Replication factor A protein 3 from Euplotes crassus poses a problem of mixed chemistry. At this site, aromatic and sulfur-containing side chains lie among charged residues and loop backbone, so a binder has to cover nonpolar surface without leaving polar groups short of partners. The structures and outcomes described here are all predictions, with no affinity measurement behind them.

Target sequence: MSEEASRELFTPVLKEHLNDFSSSNVIFVGKVKSNDGRTLTLTDSNEDEVSITDFNGDSNITGFVEIRGVSSSDSSIEFKDITQYNSDFNLNQYEDMLKYGHKMNKDCLLP

Starting minibinder: NEEIMSEEEIVRKLEKLQEEIEKLIAKYPPDEKDEEAKELKEFLEMLEGLLDLARFGSRRMAQSMLKNLAEAIKELAEKAQ

This is the structural model for those sequences.
Amino acid sequence: MSEEASRELFTPVLKEHLNDFSSSNVIFVGKVKSNDGRTLTLTDSNEDEVSITDFNGDSNITGFVEIRGVSSSDSSIEFKDITQYNSDFNLNQYEDMLKYGHKMNKDCLLP
Amino acid sequence: NEEIMSEEEIVRKLEKLQEEIEKLIAKYPPDEKDEEAKELKEFLEMLEGLLDLARFGSRRMAQSMLKNLAEAIKELAEKAQ
């Protein structure tokens, strides 16, 4: 866990929001699909892929993870930090919550 | 930088917020406007997501979101009076 991550503002986003947050700090949560040592590939609940570039974390990462990084395209994030979630985590429910938060255009969930 | 609440504290606050929304629905049922009924249901679903996030994901992020959501619900309840 990086001290820099605790000082910067990061916005929780869905894959569909990545392009709108280009060059901005984001939090993306997804399921690990593959890891080639430099690129960690996650999927969302629709099985769409997001690539985490410049990844330098543990090669044994599996399951659900929280990525903090910089949105660099509609499907890629430059790595800053990773947190492992419990295997009982409900990704669909999390994504619905974020969808409602972004839809309401309110400060009720998002920074 | 703020003190992280225990899981039990988050659960208690989520249960209180759920009760507040349910009271709003019972006392001031959404009229003919589908948007108000949909928004109240979405608040309930967001509380379920926050509970799951606090238990199995990031308690810090869940606490931050809970704080903001609590203010939104409190404001809604005050306007209903």
């Amino acid at each position: 866990m990086s001290e820099e991550a605790s000082r910067e503002l990061f916005t929780p986003v869905l894959k569909e929001h990545l392009n709108d947050f280009s060059s901005s700090n984001v939090i993306f949560v997804g399921k690990v699909k593959s890891n080639d040592g430099r690129t960690l590939t996650l999927t969302d609940s629709n099985e769409d892929e997001v690539s985490i570039t410049d990844f330098n974390g543990d090669s044994n990462i599996t399951g659900f993870v929280e990525i903090r990084g910089v949105s660099s395209s509609d499907s890629s994030i430059e790595f800053k930090d990773i947190t492992q979630y419990n295997s009982d985590f409900n990704l669909n429910q999390y994504e619905d919550m974020l969808k409602y938060g972004h839809k309401m255009n309110k400060d009720c969930l998002l920074p | 930088n703020e003190e992280i609440m225990s899981e039990e504290e988050i659960v208690r606050k989520l249960e209180k917020l759920q009760e507040e929304i349910e009271k709003l629905i019972a006392k001031y049922p959404p009229d003919e406007k589908d948007e108000e009924a949909k928004e109240l249901k979405e608040f309930l679903e967001m509380l379920e997501g926050l509970l799951d996030l606090a238990r199995f994901g990031s308690r810090r992020m869940a606490q931050s979101m809970l704080k903001n959501l609590a203010e939104a619900i409190k404001e809604l309840a005050e306007k209903a009076q």

The binder meets the target with its second and third helices and the loop between them. All substitutions are in the binder, and each variant is compared with its parent, the best design up to that point.

The first variant combines E to Q at position 45, S to A at position 58 and N to Q at position 68, and is predicted to be strongly deleterious. In the parent, E45 hydrogen-bonds to target Y100, S58 rests against target Y85, and N68 bonds to the backbone of target D107. The variant has no reliable placement on the target, so the cause is unresolved.

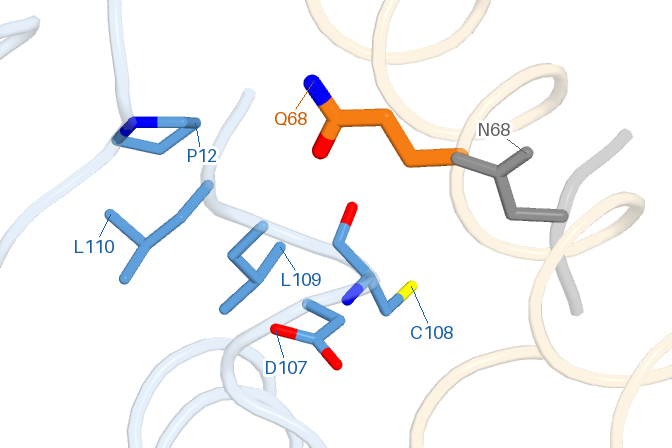
N to Q at position 68 near target D107, C108 and L110, with the old side chain gray, the new one orange and the target residues blue. The close-ups each come from a single predicted structure, whose polar contacts are dashed; the text follows the consensus of the predictions, so the two can differ.

On its own, E to Q at position 42 is predicted to be neutral. The amide keeps this second-helix residue against target Y100 but gives up a salt bridge to target K103, while binder E39 gains contact with target M104. The charge pair appears dispensable, though the parent stays.

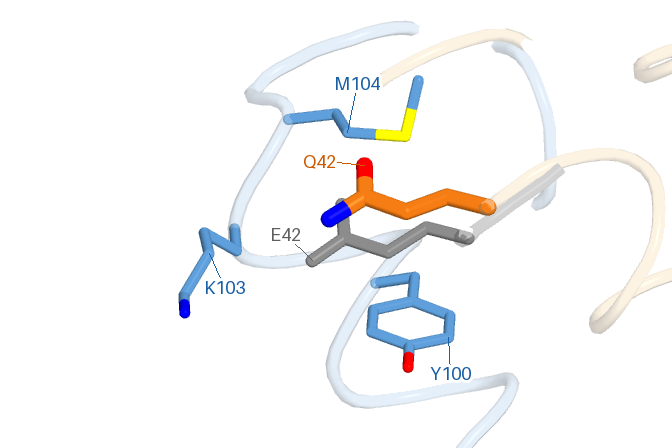
E to Q at position 42, beside target Y100, K103 and M104.

R to D at position 60 is also predicted to be neutral, and is not kept. Neither side chain holds a lasting target contact from this third-helix position, which probably explains why reversing the charge matters little.

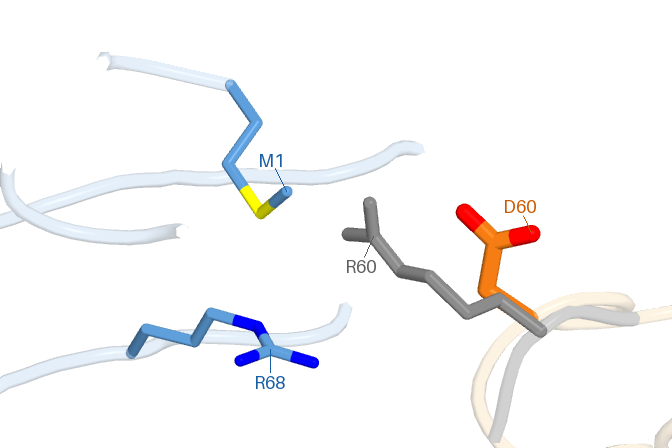
R to D at position 60, with target M1 and R68.

Together, E to S at position 48, F to Y at position 56 and S to I at position 58 are predicted to be strongly deleterious. No dependable complex emerges. Serine may be too short to replace the bond from E48 to target Q93, and the bulkier residues may crowd the target loop from Y85 to F89, but neither idea is tested separately.

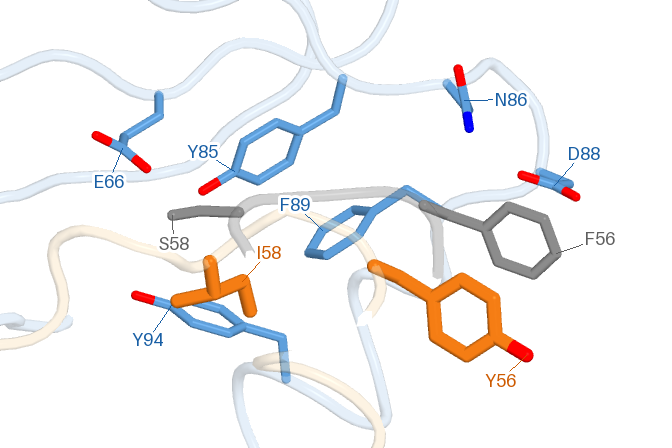
F to Y at position 56 and S to I at position 58, near target Y85, N86 and F89.

For E to L at position 45, L to A at position 53 and R to K at position 60, the prediction is strongly deleterious. L45 still touches target Y100 but cannot hydrogen-bond to it, and A53 no longer reaches target Y85 and Y94. Uncovering those rings is a plausible cost, whereas position 60 remains out of contact.

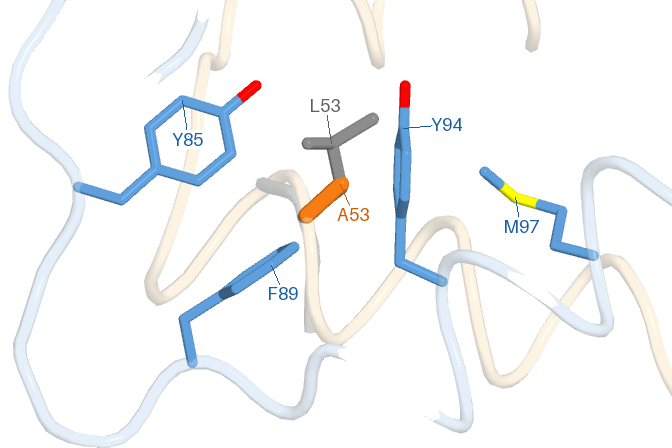
L to A at position 53, with target Y85, F89 and Y94.

A to M at position 72 is predicted to be beneficial, and this variant becomes the parent. Alanine makes no lasting contact from the third helix, whereas the long, flexible methionine reaches target C108, a suitably nonpolar partner. Binder N68 also gains bonds to the backbone of target C108 and L110, suggesting that the helix settles more closely against the target's C-terminal stretch.

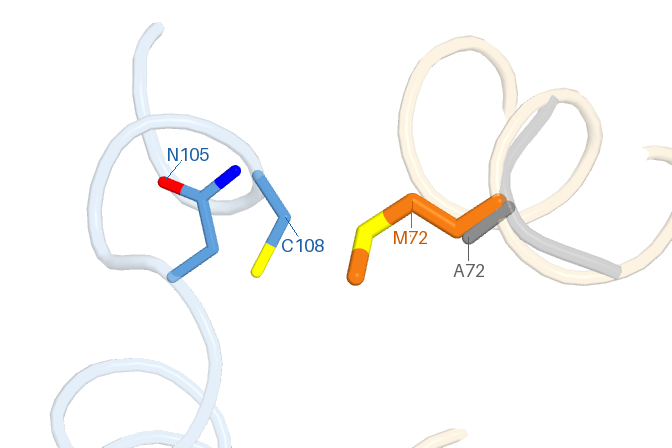
A to M at position 72, beside target N105 and C108.

A variant with E to T at position 39, S to A at position 58 and M to L at position 61 is predicted to be strongly deleterious. The parent's M61 lies against target I27 and Y94, where branched leucine may fit less well. A58 appears in a second poor variant, but again in company, and the modelled complex is too uncertain to assign blame.

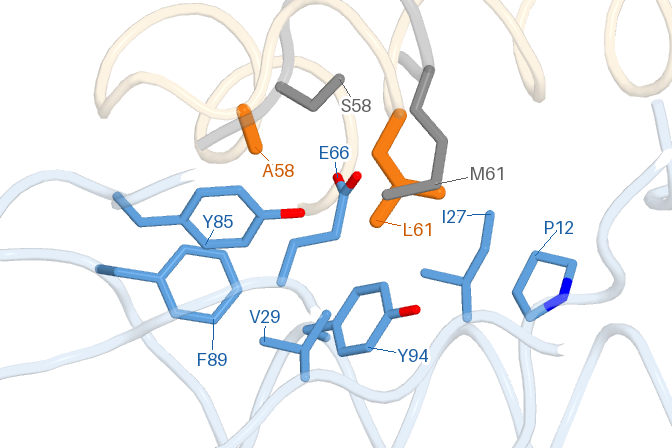
M to L at position 61 and S to A at position 58, near target I27, Y85 and Y94.

L to W at position 53, M to W at position 61 and N to T at position 68 are jointly predicted to be strongly deleterious, leaving no trustworthy arrangement. L53 and M61 both touch target Y94, so the tryptophans may compete for space, while threonine may fall short of the target backbone that N68 reaches.

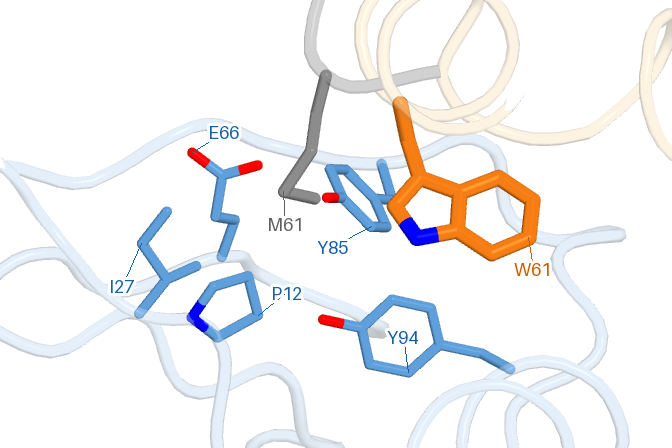
M to W at position 61, with target P12, I27 and Y94.

Combining L to I at position 53, S to D at position 64 and M to I at position 72 is predicted to be deleterious. I53 keeps target Y94 but trades Y85 for M97, and D64 loses serine's bond to the backbone of target L110. Although I72 still touches target C108, binder N68 no longer bonds to that residue's backbone. Any of these losses could contribute.

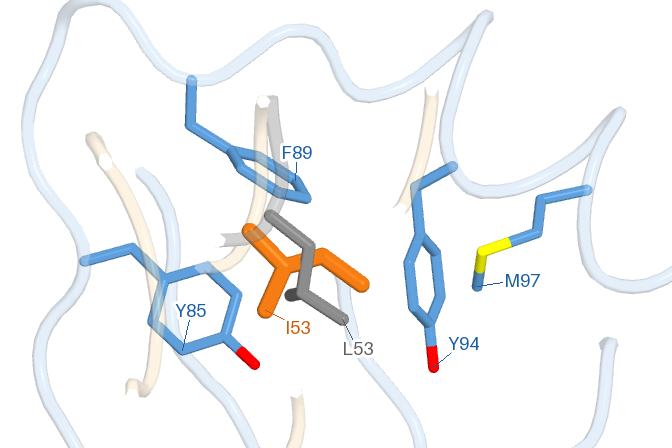
L to I at position 53, among target Y85, Y94 and M97.

With L to G at position 53, G to F at position 57 and N to V at position 68, the predicted effect is strongly deleterious. The binder sits differently, with F57 taking over target Y85 and Y94 from position 53. V68 touches target C108 and L109 but has no side-chain group for hydrogen bonding. The new nonpolar contacts seem a poor exchange for the original arrangement.

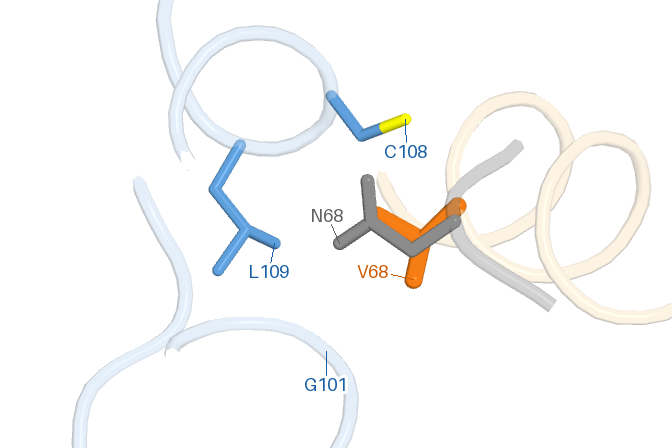
N to V at position 68 near target C108 and L109, with the old binder overlaid on the new placement.

The set of F to W at position 56, L to F at position 69 and M to H at position 72 is predicted to be deleterious. Each new residue keeps its predecessor's partners, and F69 adds target L109. Apart from binder M46 leaving target G101, the contacts offer little explanation.

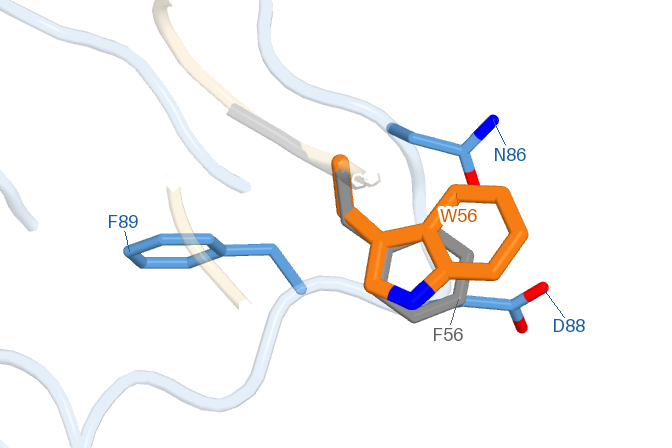
F to W at position 56, beside target N86, D88 and F89.

L to I at position 50, S to N at position 58 and M to I at position 65 are together predicted to be beneficial, and all are carried forward. In the loop, N58 stays against target Y85 and adds a hydrogen bond to target E66. I50 only grazes target M97, and I65 keeps target M97 and L109 but loses P12. The new bond may outweigh the thinner packing, although binder E48 also gains a bond to target Q93 and no substitution is isolated.

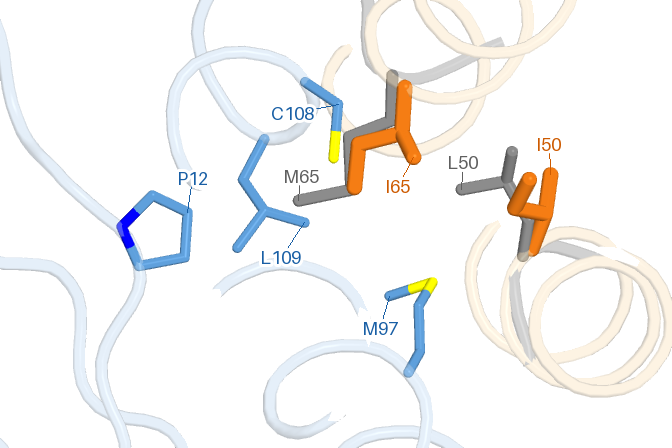
M to I at position 65 and L to I at position 50, near target P12, M97 and L109.

Introducing G to F at position 49, F to S at position 56 and S to F at position 64 is predicted to be strongly deleterious. The binder cannot be placed with confidence, so only the parent offers clues. G49 lies close to target Q93 and M97, perhaps leaving no room for a ring. The variant also removes the ring covering target N86, D88 and F89 and the hydroxyl bonded to target L110.

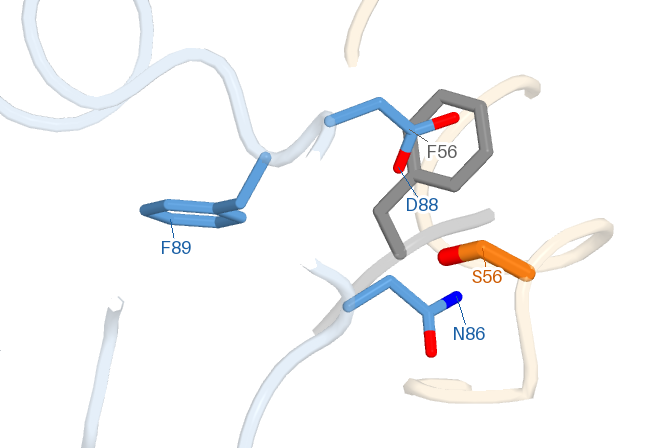
F to S at position 56, with target N86, D88 and F89.

The prediction for E to R at position 39, F to L at position 43 and M to N at position 46 is strongly deleterious. Both R39 and L43 lose target M104, and the shorter, polar N46 keeps target Y100 but loses M97. This end of the second helix appears to lose much of its nonpolar hold on the target helix.

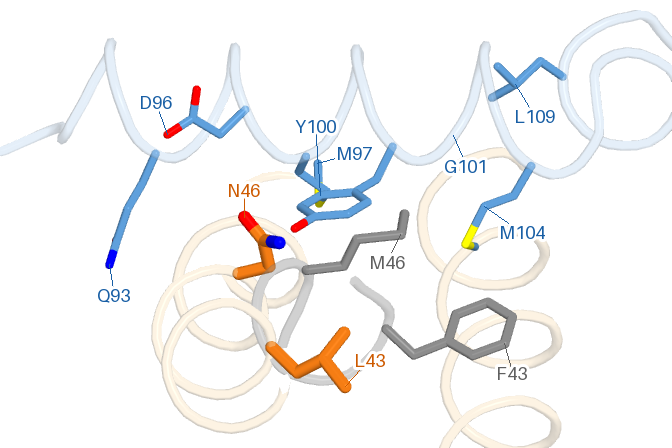
M to N at position 46 and F to L at position 43, facing target M97, Y100 and M104.

A variant carrying D to P at position 34, E to K at position 48 and D to A at position 52 is predicted to be beneficial and becomes the parent. K48 lies against target Q93 instead of hydrogen-bonding to it, and A52 exchanges a bond to the backbone of target N90 for contact with target F89. P34 stays off the interface. Removing negative charge near target D88 and D96 may help, as may alanine's preference for helices, but the credit cannot be divided.

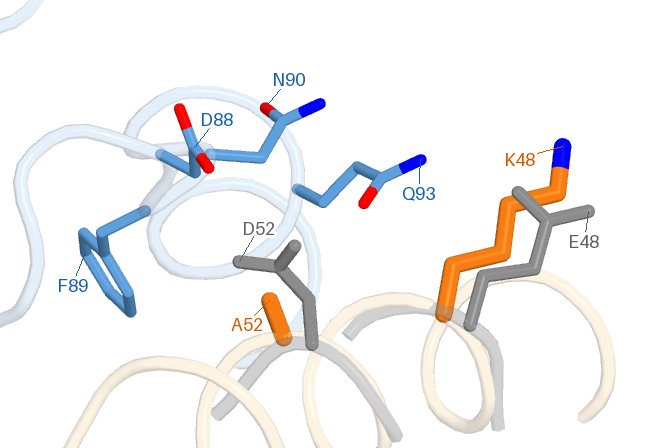
D to A at position 52 and E to K at position 48, near target F89, N90 and Q93.

Taken together, E to D at position 45, L to E at position 53 and L to M at position 69 are predicted to be strongly deleterious. The binder shifts, with D45 leaving target Y100 and M69 meeting target P12, M97 and L98 instead of C108. E53 gives up target Y85, F89 and Y94 and sits near the like charge of target D88. A carboxylate probably suits that aromatic patch poorly.

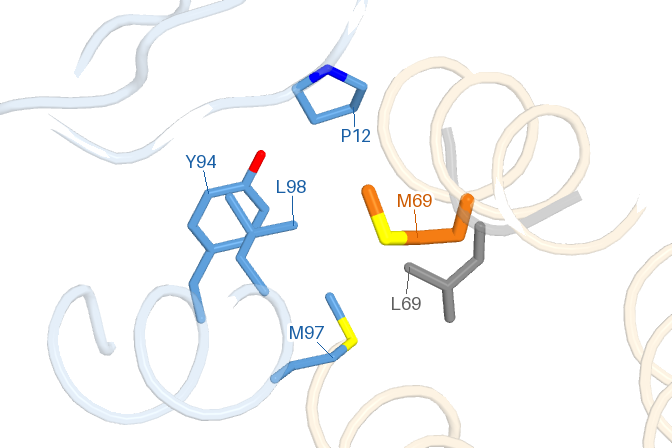
L to M at position 69 near target P12, M97 and L98, with the old binder overlaid on the new placement.

F to L at position 43, K to I at position 48 and I to V at position 50 are predicted to be neutral as a group, so the parent stays. The new residues touch target M104, Q93 and M97 respectively, which may preserve enough packing even as binder A52 and L53 lose target F89. Tolerance of L43 here points toward N46 or R39 as the earlier liability.

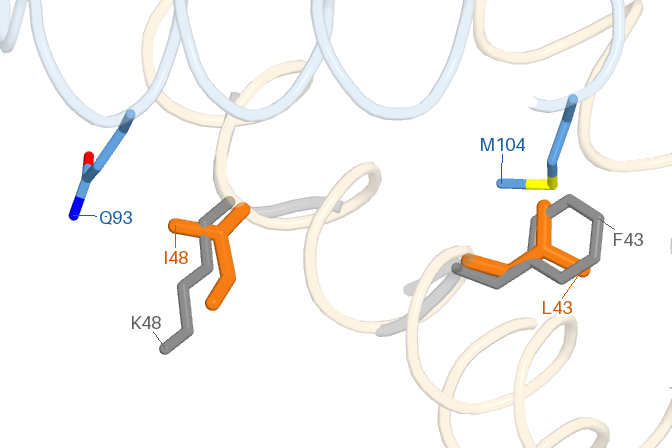
F to L at position 43 and K to I at position 48, with target M104 and Q93.

The best design carries P34, K48, I50, A52, N58, I65 and M72. It is predicted to be a large improvement on the start, with a confidently modelled interface.

Final minibinder: NEEIMSEEEIVRKLEKLQEEIEKLIAKYPPDEKPEEAKELKEFLEMLKGILALARFGNRRMAQSILKNLAEMIKELAEKAQ

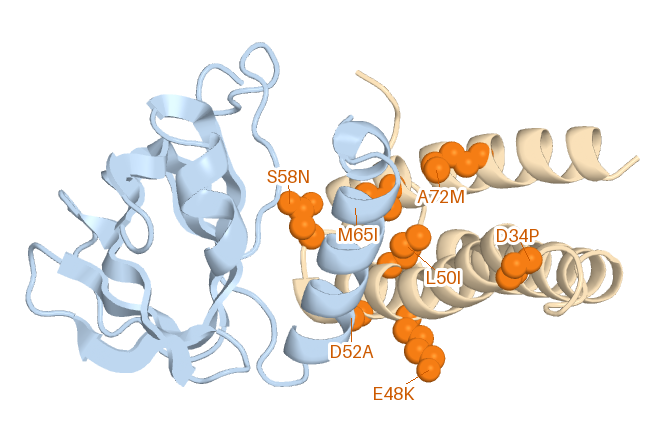
The final complex, with the target pale blue, the binder pale orange and the side chains that differ from the start as orange spheres.

The predictions favor a nonpolar binder face: M46 against target M97, Y100 and M104, L53 among target Y85, F89 and Y94, F56 on the loop around target N86, M61 against target Y94, and I65, L69 and M72 along target C108 and L109. They also favor small, uncharged polar residues around it, with N58 bonding to target E66 and S64 and N68 to the target's C-terminal backbone. Only M72 shows its predicted benefit in isolation. The grouped substitutions argue against shrinking, enlarging or charging position 53, replacing F56 or N68, making position 46 polar, and putting rings at positions 49, 57 or 64.